# Designing a minibinder against a Hymenobacter carboxypeptidase regulatory-like domain

The site on this target mixes two kinds of chemistry. Aromatic rings and small nonpolar side chains lie among charged and polar groups, spread over strands and loops. A binder has to cover the greasy parts while leaving the polar ones with either water or a new partner.

The target is a carboxypeptidase regulatory-like domain-containing protein from Hymenobacter, and the sequence used may be just one domain of it. The binder is a helical miniprotein of 65 residues. All structures and outcomes here are computer predictions, with no laboratory measurement behind them.

Target sequence: MLLSVAGFVSCNSERVTSSPSSLRGQEEVRFRAAPGSAPVLVGRVQVVDEAGRFPVAKALVSIDGQAHYTDAFGAYRVPVAPGKHQVVVEHTGMRPARTTVKVEPGDSVQVTFYLRHND

Starting binder: MSEEEKELAKKYMKASDEEQREFRKFIIKKAKKEGSKDSPEEAFMKYFVEVMKEFLKIIKKKRKQ

This is the structural model for those sequences.
Amino acid sequence: MLLSVAGFVSCNSERVTSSPSSLRGQEEVRFRAAPGSAPVLVGRVQVVDEAGRFPVAKALVSIDGQAHYTDAFGAYRVPVAPGKHQVVVEHTGMRPARTTVKVEPGDSVQVTFYLRHND
Amino acid sequence: MSEEEKELAKKYMKASDEEQREFRKFIIKKAKKEGSKDSPEEAFMKYFVEVMKEFLKIIKKKRKQ
């Protein structure tokens, strides 16, 4: 499943940090969690190279030290409690990315990471 | 997601980093051949099944696979 989350929940997006061509390494979008559902951290891991951005399969997404892995299309989805979460994204041959994501009660966060190859 | 796409995705997940890098080149070639205006990310999603089928044939031919 492509992570078409932004498209399906876009009417509820409350905050957009939009910098997909940015070399800062991430983009965040917050959205309302479905009633009765736990918040999620959801998103994609992509690599940026000269041909553009491509999904990164098998990227390690560590959330508060717990390992999760992206699928073939670079997608991940992890239920989380409200609060701050440390996210570290790694893949062989790429520079790691890390950030802290604050998840507010009742909200979920879509975070897409843009990695660079090591040279 | 179709069952075929799921099976191909599983095989892609087992490919080496180098093989996955080569696969991305095949996606770009396919998009160009089709005259596609899609971004590389969109082309990857759109052509994954077709390109992965061809890619598996190439990997098998490289001996021992």

At the start, the binder's first helix lies against target Ala57, Lys58, Asp71, Ala72 and Phe73. Its second helix reaches target Phe54 and His117, and its third meets target Gln46, Arg53, Pro55 and Phe73. In each round, a script makes one or two replacements in the best design so far, and the result is compared with that design.

## Round 1: Ala15Trp

With Ala15Trp, the binder ranks far worse. Ala15 sits in the loop after the first helix, where its backbone hydrogen-bonds to target Lys58. The tryptophan variant cannot be placed on the target with confidence, so it has no reliable contacts to compare. The large indole may disturb a loop that accommodates a methyl group. Alanine stays.

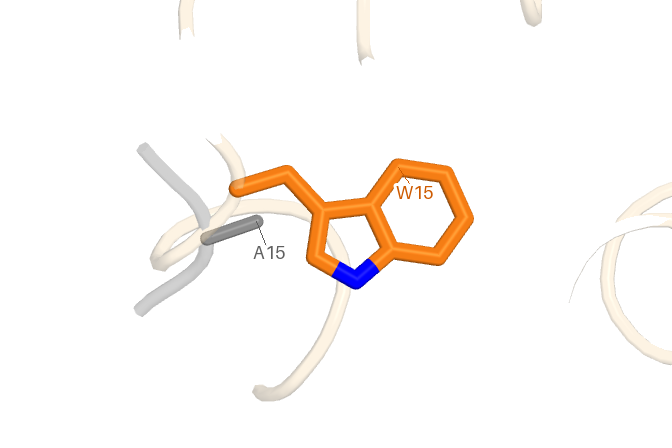
Ala15Trp, with no target residue near enough to draw; in the close-ups the old side chain is gray, the new one orange and target residues blue. Only one of the repeated predictions is pictured each time, with dashes for its possible hydrogen bonds; the text goes by what most predictions agree on, which may be fewer bonds.

## Round 2: Gln20Leu

Gln20Leu gives a poorer predicted binder. Gln20, on the second helix, only grazes target Ala57 and Lys58. Leucine finds no stable contact, and binder Arg21 loses its hydrogen bond to target His117. A nonpolar side chain apparently gains nothing here to make up for the amide it displaces, and the replacement is dropped.

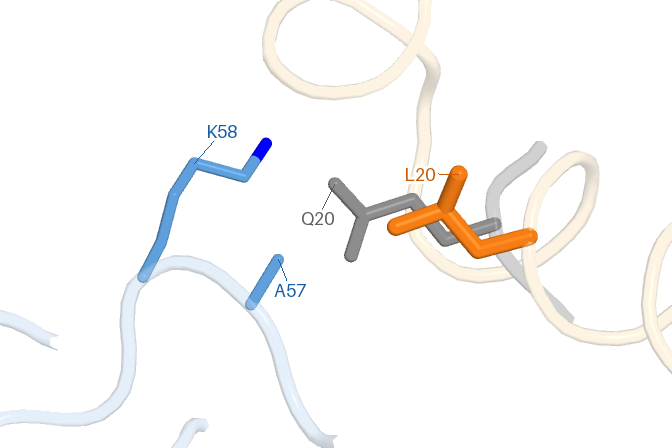
Gln20Leu beside target Ala57 and Lys58.

## Round 3: Phe48Met

Predicted affinity is far lower after Phe48Met. On the third helix, Phe48 rests against target Phe73, as do binder Met1, Glu5, Phe44 and Met45. With methionine, no dependable binding arrangement emerges. It is still hydrophobic, but its flexible chain is probably a weak substitute for a rigid ring in this cluster. Phe48 is retained.

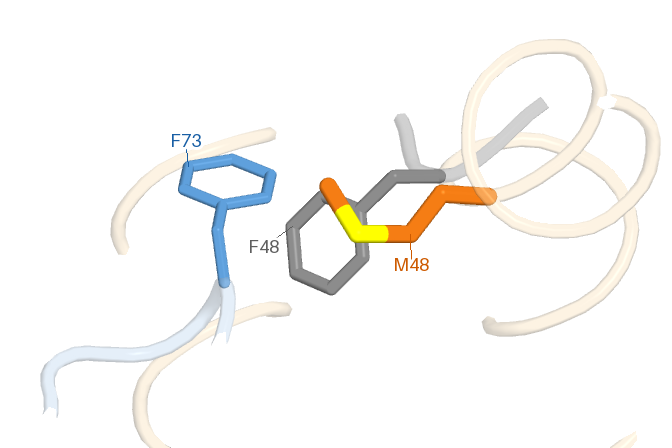
Phe48Met next to target Phe73.

## Round 4: Asp17Gln

The design ranks worse with Asp17Gln. Asp17, early in the second helix, lightly brushes target His91 and Thr92. The longer glutamine lies against His91 and hydrogen-bonds to the backbone of Thr92. These added contacts do not explain the decline, and they show that touching more of the target need not improve a design. The replacement is discarded.

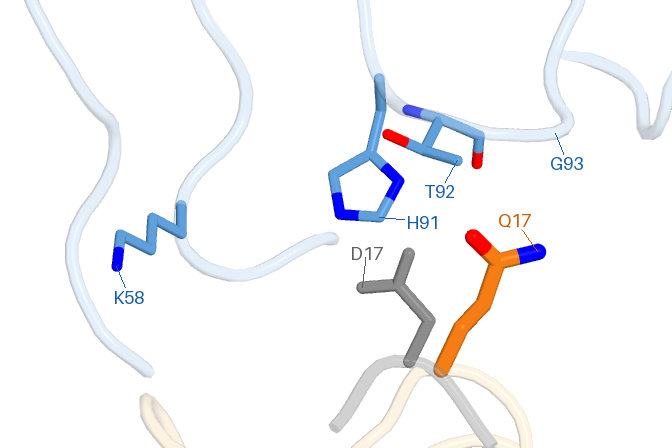
Asp17Gln with target Lys58, His91, Thr92 and Gly93.

## Round 5: Phe44Tyr

Phe44Tyr improves the modelled interface. Phe44, on the third helix, contacts target Pro55 and Phe73. Tyrosine keeps both, adds target Phe54 and hydrogen-bonds to the backbone of target Ala72. Elsewhere, binder Pro40 gains contact with target Gly52, while Arg21 gives up its hydrogen bond to target His117.

The likely benefit is that the ring preserves the nonpolar packing while the new hydroxyl finds a main-chain partner. This variant becomes the best design so far.

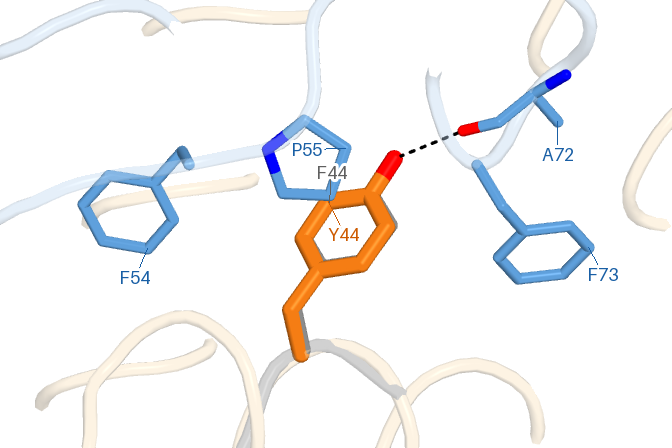
Phe44Tyr among target Phe54, Pro55, Ala72 and Phe73.

## Round 6: Arg21Asn and Phe48Tyr

Together, Arg21Asn and Phe48Tyr are predicted to be very harmful. Beforehand, Arg21 on the second helix makes only marginal contact with target His117, and Phe48 sits against target Phe73. Afterwards, the binder's placement is uncertain.

A hydroxyl at position 48 may lack a partner, and asparagine is both shorter than arginine and less favorable in a helix. Either could matter, and this round cannot separate them. Neither is kept.

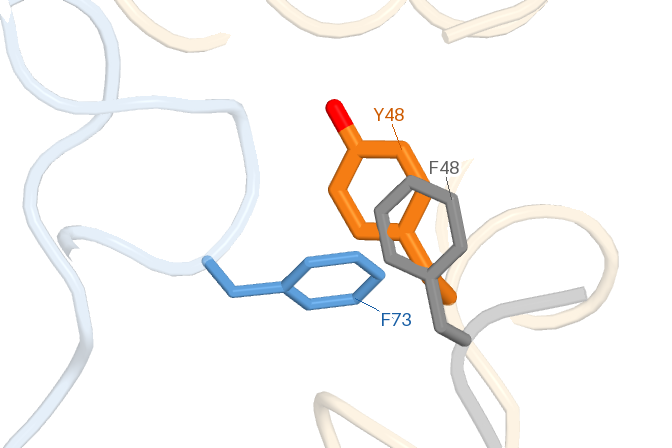
Phe48Tyr, one of the paired replacements, beside target Phe73.

## Round 7: Arg24Leu

Arg24Leu makes a much poorer predicted binder. Arg24 extends from the second helix onto target Phe54, and leucine still touches that ring, so the contacts alone do not account for the drop. Leucine does lack arginine's reach and positive charge, which may count near an aromatic ring and the acidic target Asp49. Arginine remains.

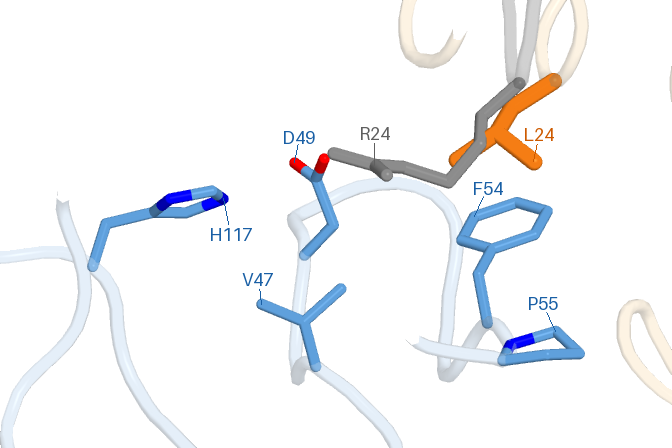
Arg24Leu with target Val47, Asp49, Phe54, Pro55 and His117.

## Round 8: Gln20Trp

The modelled interface deteriorates sharply with Gln20Trp. Glutamine sits just within reach of target Ala57 and Lys58, whereas the tryptophan variant has no trustworthy bound structure. Taken with the leucine result, this suggests that position 20 is ill suited to hydrophobic side chains, with bulk perhaps adding to the cost. Gln20 stays.

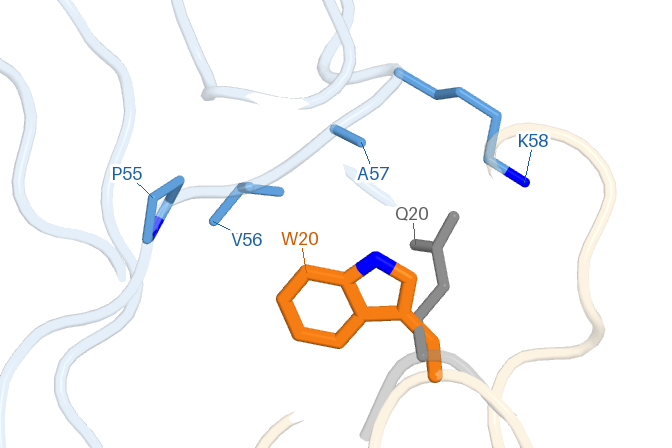
Gln20Trp laid onto the earlier design's pose, with target Pro55, Val56, Ala57 and Lys58.

## Round 9: Pro40Gly

Predicted affinity is higher with Pro40Gly. Pro40, in the loop leading into the third helix, presses against target Gly52 and Phe54. Glycine only skims the target stretch from Ala51 to Phe54. Farther away, however, binder Asp17 gains a salt bridge with target Lys58, contact with His91 and a hydrogen bond to Thr92.

Removing proline's ring frees the backbone, which may let the whole binder settle more favorably. Gly40 joins Tyr44 in the best design so far.

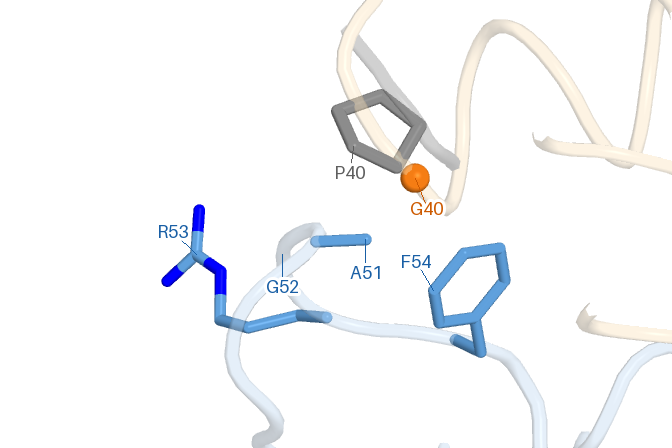
Pro40Gly beside target Ala51, Gly52, Arg53 and Phe54.

## Round 10: Tyr12Val

Tyr12Val ranks far worse. From the first helix, Tyr12 covers target Ala57 and Ala72, but valine reaches only Ala72. Binder Ala15 and Asp17 also lose their polar links to target Lys58. Some contacts appear: Asp17 against target Thr92, Gln20 against target Ala57, and a backbone hydrogen bond from Gly40 to target Ala51.

These evidently do not compensate. Valine is probably too short to cover the patch, and its branching is less favorable in a helix. Tyrosine is retained.

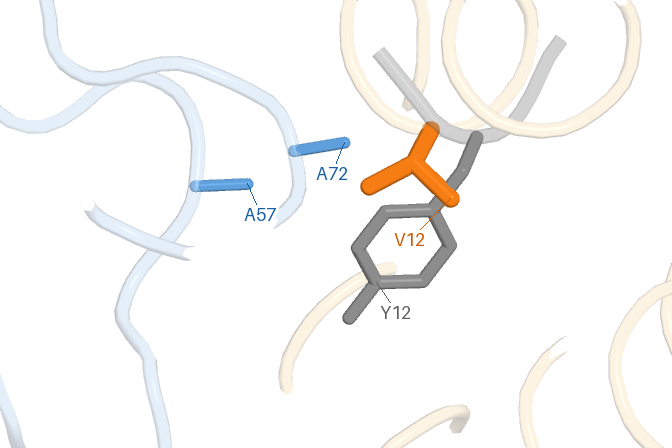
Tyr12Val facing target Ala57 and Ala72.

## Round 11: Arg24Lys

Arg24Lys is predicted to be harmless, leaving the ranking about level. Arg24 now lies against target Val47 and Phe54. Lysine keeps the Phe54 contact and forms a salt bridge with target Asp49, though it leaves Val47, and binder Asp17 slips off target His91.

Another long, positively charged side chain thus seems able to serve where leucine does not. With no clear gain, the best design so far keeps arginine.

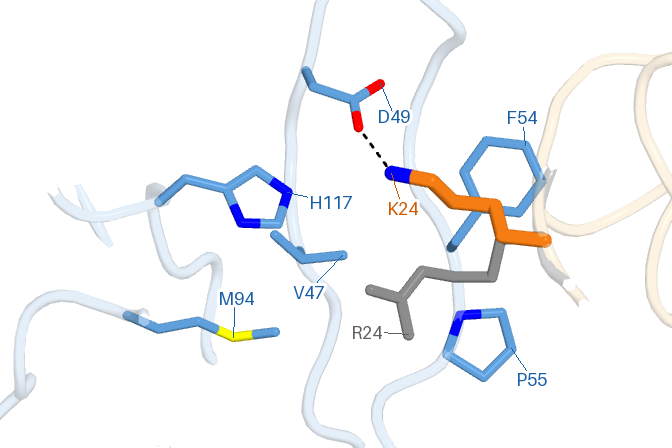
Arg24Lys with target Val47, Asp49, Phe54, Pro55, Met94 and His117.

## Round 12: Arg24Gln

With Arg24Gln, predicted affinity is far lower. Arginine's contacts with target Val47 and Phe54 give way to a complex that cannot be modelled with confidence. Glutamine is polar but neutral, so polarity alone appears insufficient. The simplest reading of the leucine, lysine and glutamine variants is that position 24 needs positive charge on a long chain. Arg24 stays.

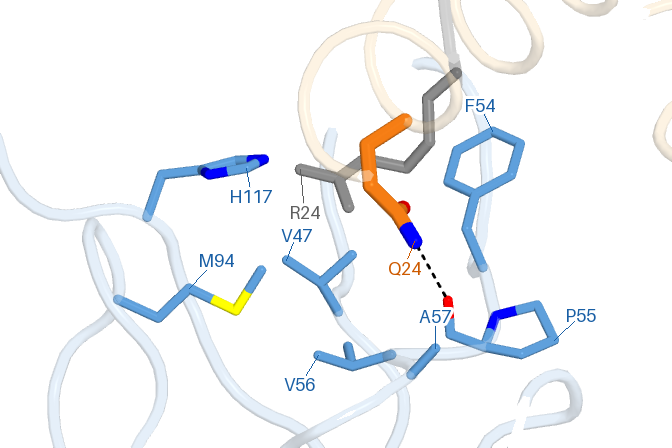
Arg24Gln with target Val47, Phe54, Pro55, Val56, Ala57, Met94 and His117.

## Round 13: Glu5Gln and Glu41Pro

The combination of Glu5Gln and Glu41Pro ranks far worse. Glu5, on the first helix, touches target Phe73. Glu41, at the start of the third, hydrogen-bonds to target Gln46, pairs its backbone with that of target Arg53 and rests on target Pro55. The variant yields no convincing placement.

Proline has neither a carboxylate nor a backbone NH, so it could disrupt the polar contacts at position 41. That is plausible but unproven, because position 5 loses its charge at the same time. Both glutamates are retained.

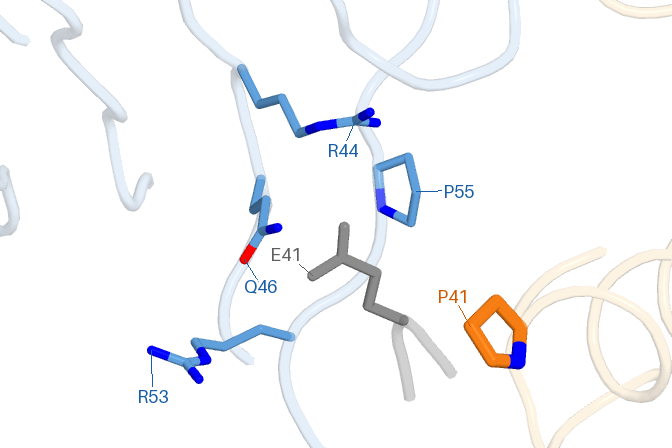
Glu41Pro laid onto the earlier design's pose, with target Arg44, Gln46, Arg53 and Pro55.

## Round 14: Asp17Ala and Ser39Gln

Asp17Ala and Ser39Gln together give a better predicted binder. Alanine gives up aspartate's links to target Lys58, His91 and Thr92 and simply rests against Thr92. In the loop before the third helix, Ser39 has no lasting target contact, whereas glutamine reaches target Ala51.

Binder Gln20 now hydrogen-bonds to target His91 and the backbone of Ala57, and Gly40 bonds backbone to backbone with target Ala51. Ala15 loses its hydrogen bond to target Lys58. A smaller residue 17 may make room for Gln20, while Gln39 may steady its loop, but neither replacement is tested alone. Both are carried forward.

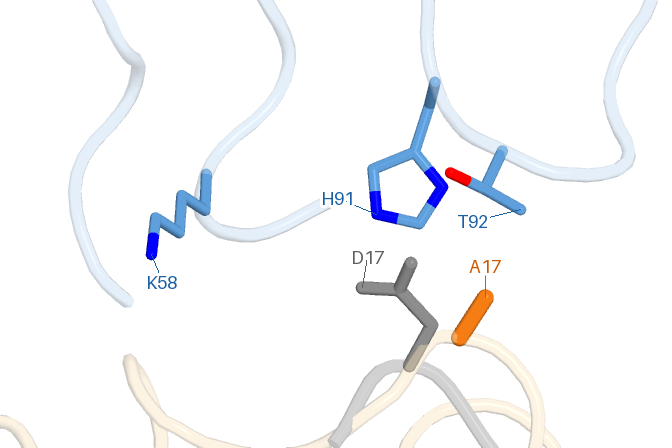
Asp17Ala with target Lys58, His91 and Thr92.

## Round 15: Tyr44Met

Tyr44Met is predicted to be strongly harmful. Tyrosine touches target Phe54, Pro55 and Phe73 and hydrogen-bonds to the Ala72 backbone. Methionine contacts target Arg53 and Phe54, and the binder shifts position.

Binder Glu5 leaves target Phe73, Ala17 leaves Thr92, and Gln20 loses its bond to Ala57. In exchange, binder Ala9 meets target Phe73, and Met13 and Gln20 make new contacts with target Lys58. Since phenylalanine and tyrosine both span Pro55 and Phe73, a ring here probably helps fix the binder's orientation. Tyr44 stays.

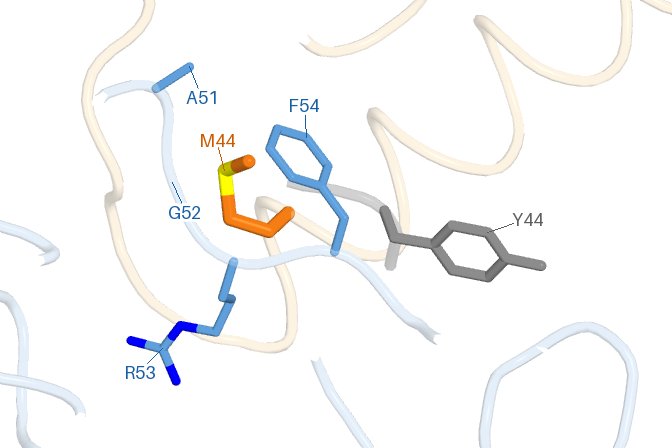
Tyr44Met, with the old binder laid onto the new pose, near target Ala51, Gly52, Arg53 and Phe54.

## Round 16: Tyr12Trp

The modelled interface deteriorates with Tyr12Trp. Tyr12 at this stage lies on target Ala57. Tryptophan lies on target Ala72 instead, and binder Gln20 loses its hydrogen bond to target His91. Both valine and tryptophan miss Ala57, which suggests that tyrosine's particular shape matters, although the larger ring costs less than the short side chain does. The replacement is not kept.

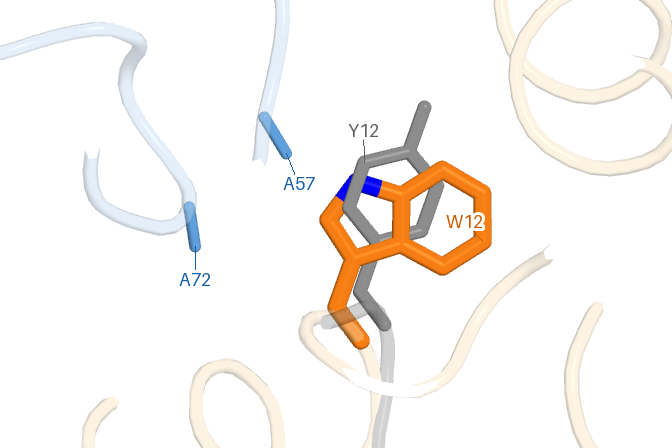
Tyr12Trp facing target Ala57 and Ala72.

## The resulting design

The best design overall comes from round 14 and carries Asp17Ala, Ser39Gln, Pro40Gly and Phe44Tyr. It ranks far better than the starting binder, and its interface is predicted with confidence.

Final binder: MSEEEKELAKKYMKASAEEQREFRKFIIKKAKKEGSKDQGEEAYMKYFVEVMKEFLKIIKKKRKQ

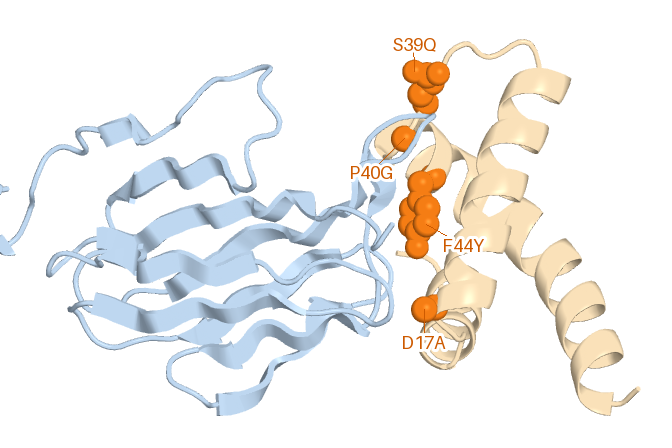
The whole final complex, with the target pale blue, the binder pale orange and side chains that differ from the start as orange spheres.

## What this target wants from a binder

The predictions favor aromatic packing around target Phe54, Pro55 and Phe73. Binder position 44 does best as tyrosine, which spans these residues and bonds to the target's Ala72 backbone. Position 48 favors phenylalanine, supported around target Phe73 by Met1, Glu5 and Met45. Position 12 favors tyrosine over target Ala57, with Met13 covering target Lys58, Asp71 and Ala72.

Around this packing, the models favor specific polar partners. Binder position 24 takes arginine or lysine against target Phe54. Gln20 supplies an amide for target Ala57 and His91. Glu41 forms a salt bridge with target Arg44 and hydrogen bonds with target Gln46 and Arg53, though its role is not tested alone. Glycine at position 40 lets the backbone approach target Ala51, and Ala17 and Gln39 are favored as a pair.

The predictions argue against methionine at binder position 44 or 48, valine or tryptophan at 12, tryptophan at 15, glutamine at 17, leucine or tryptophan at 20, and leucine or glutamine at 24. Arg21Asn with Phe48Tyr, and Glu5Gln with Glu41Pro, are disfavored as combinations, with the individual effects unresolved.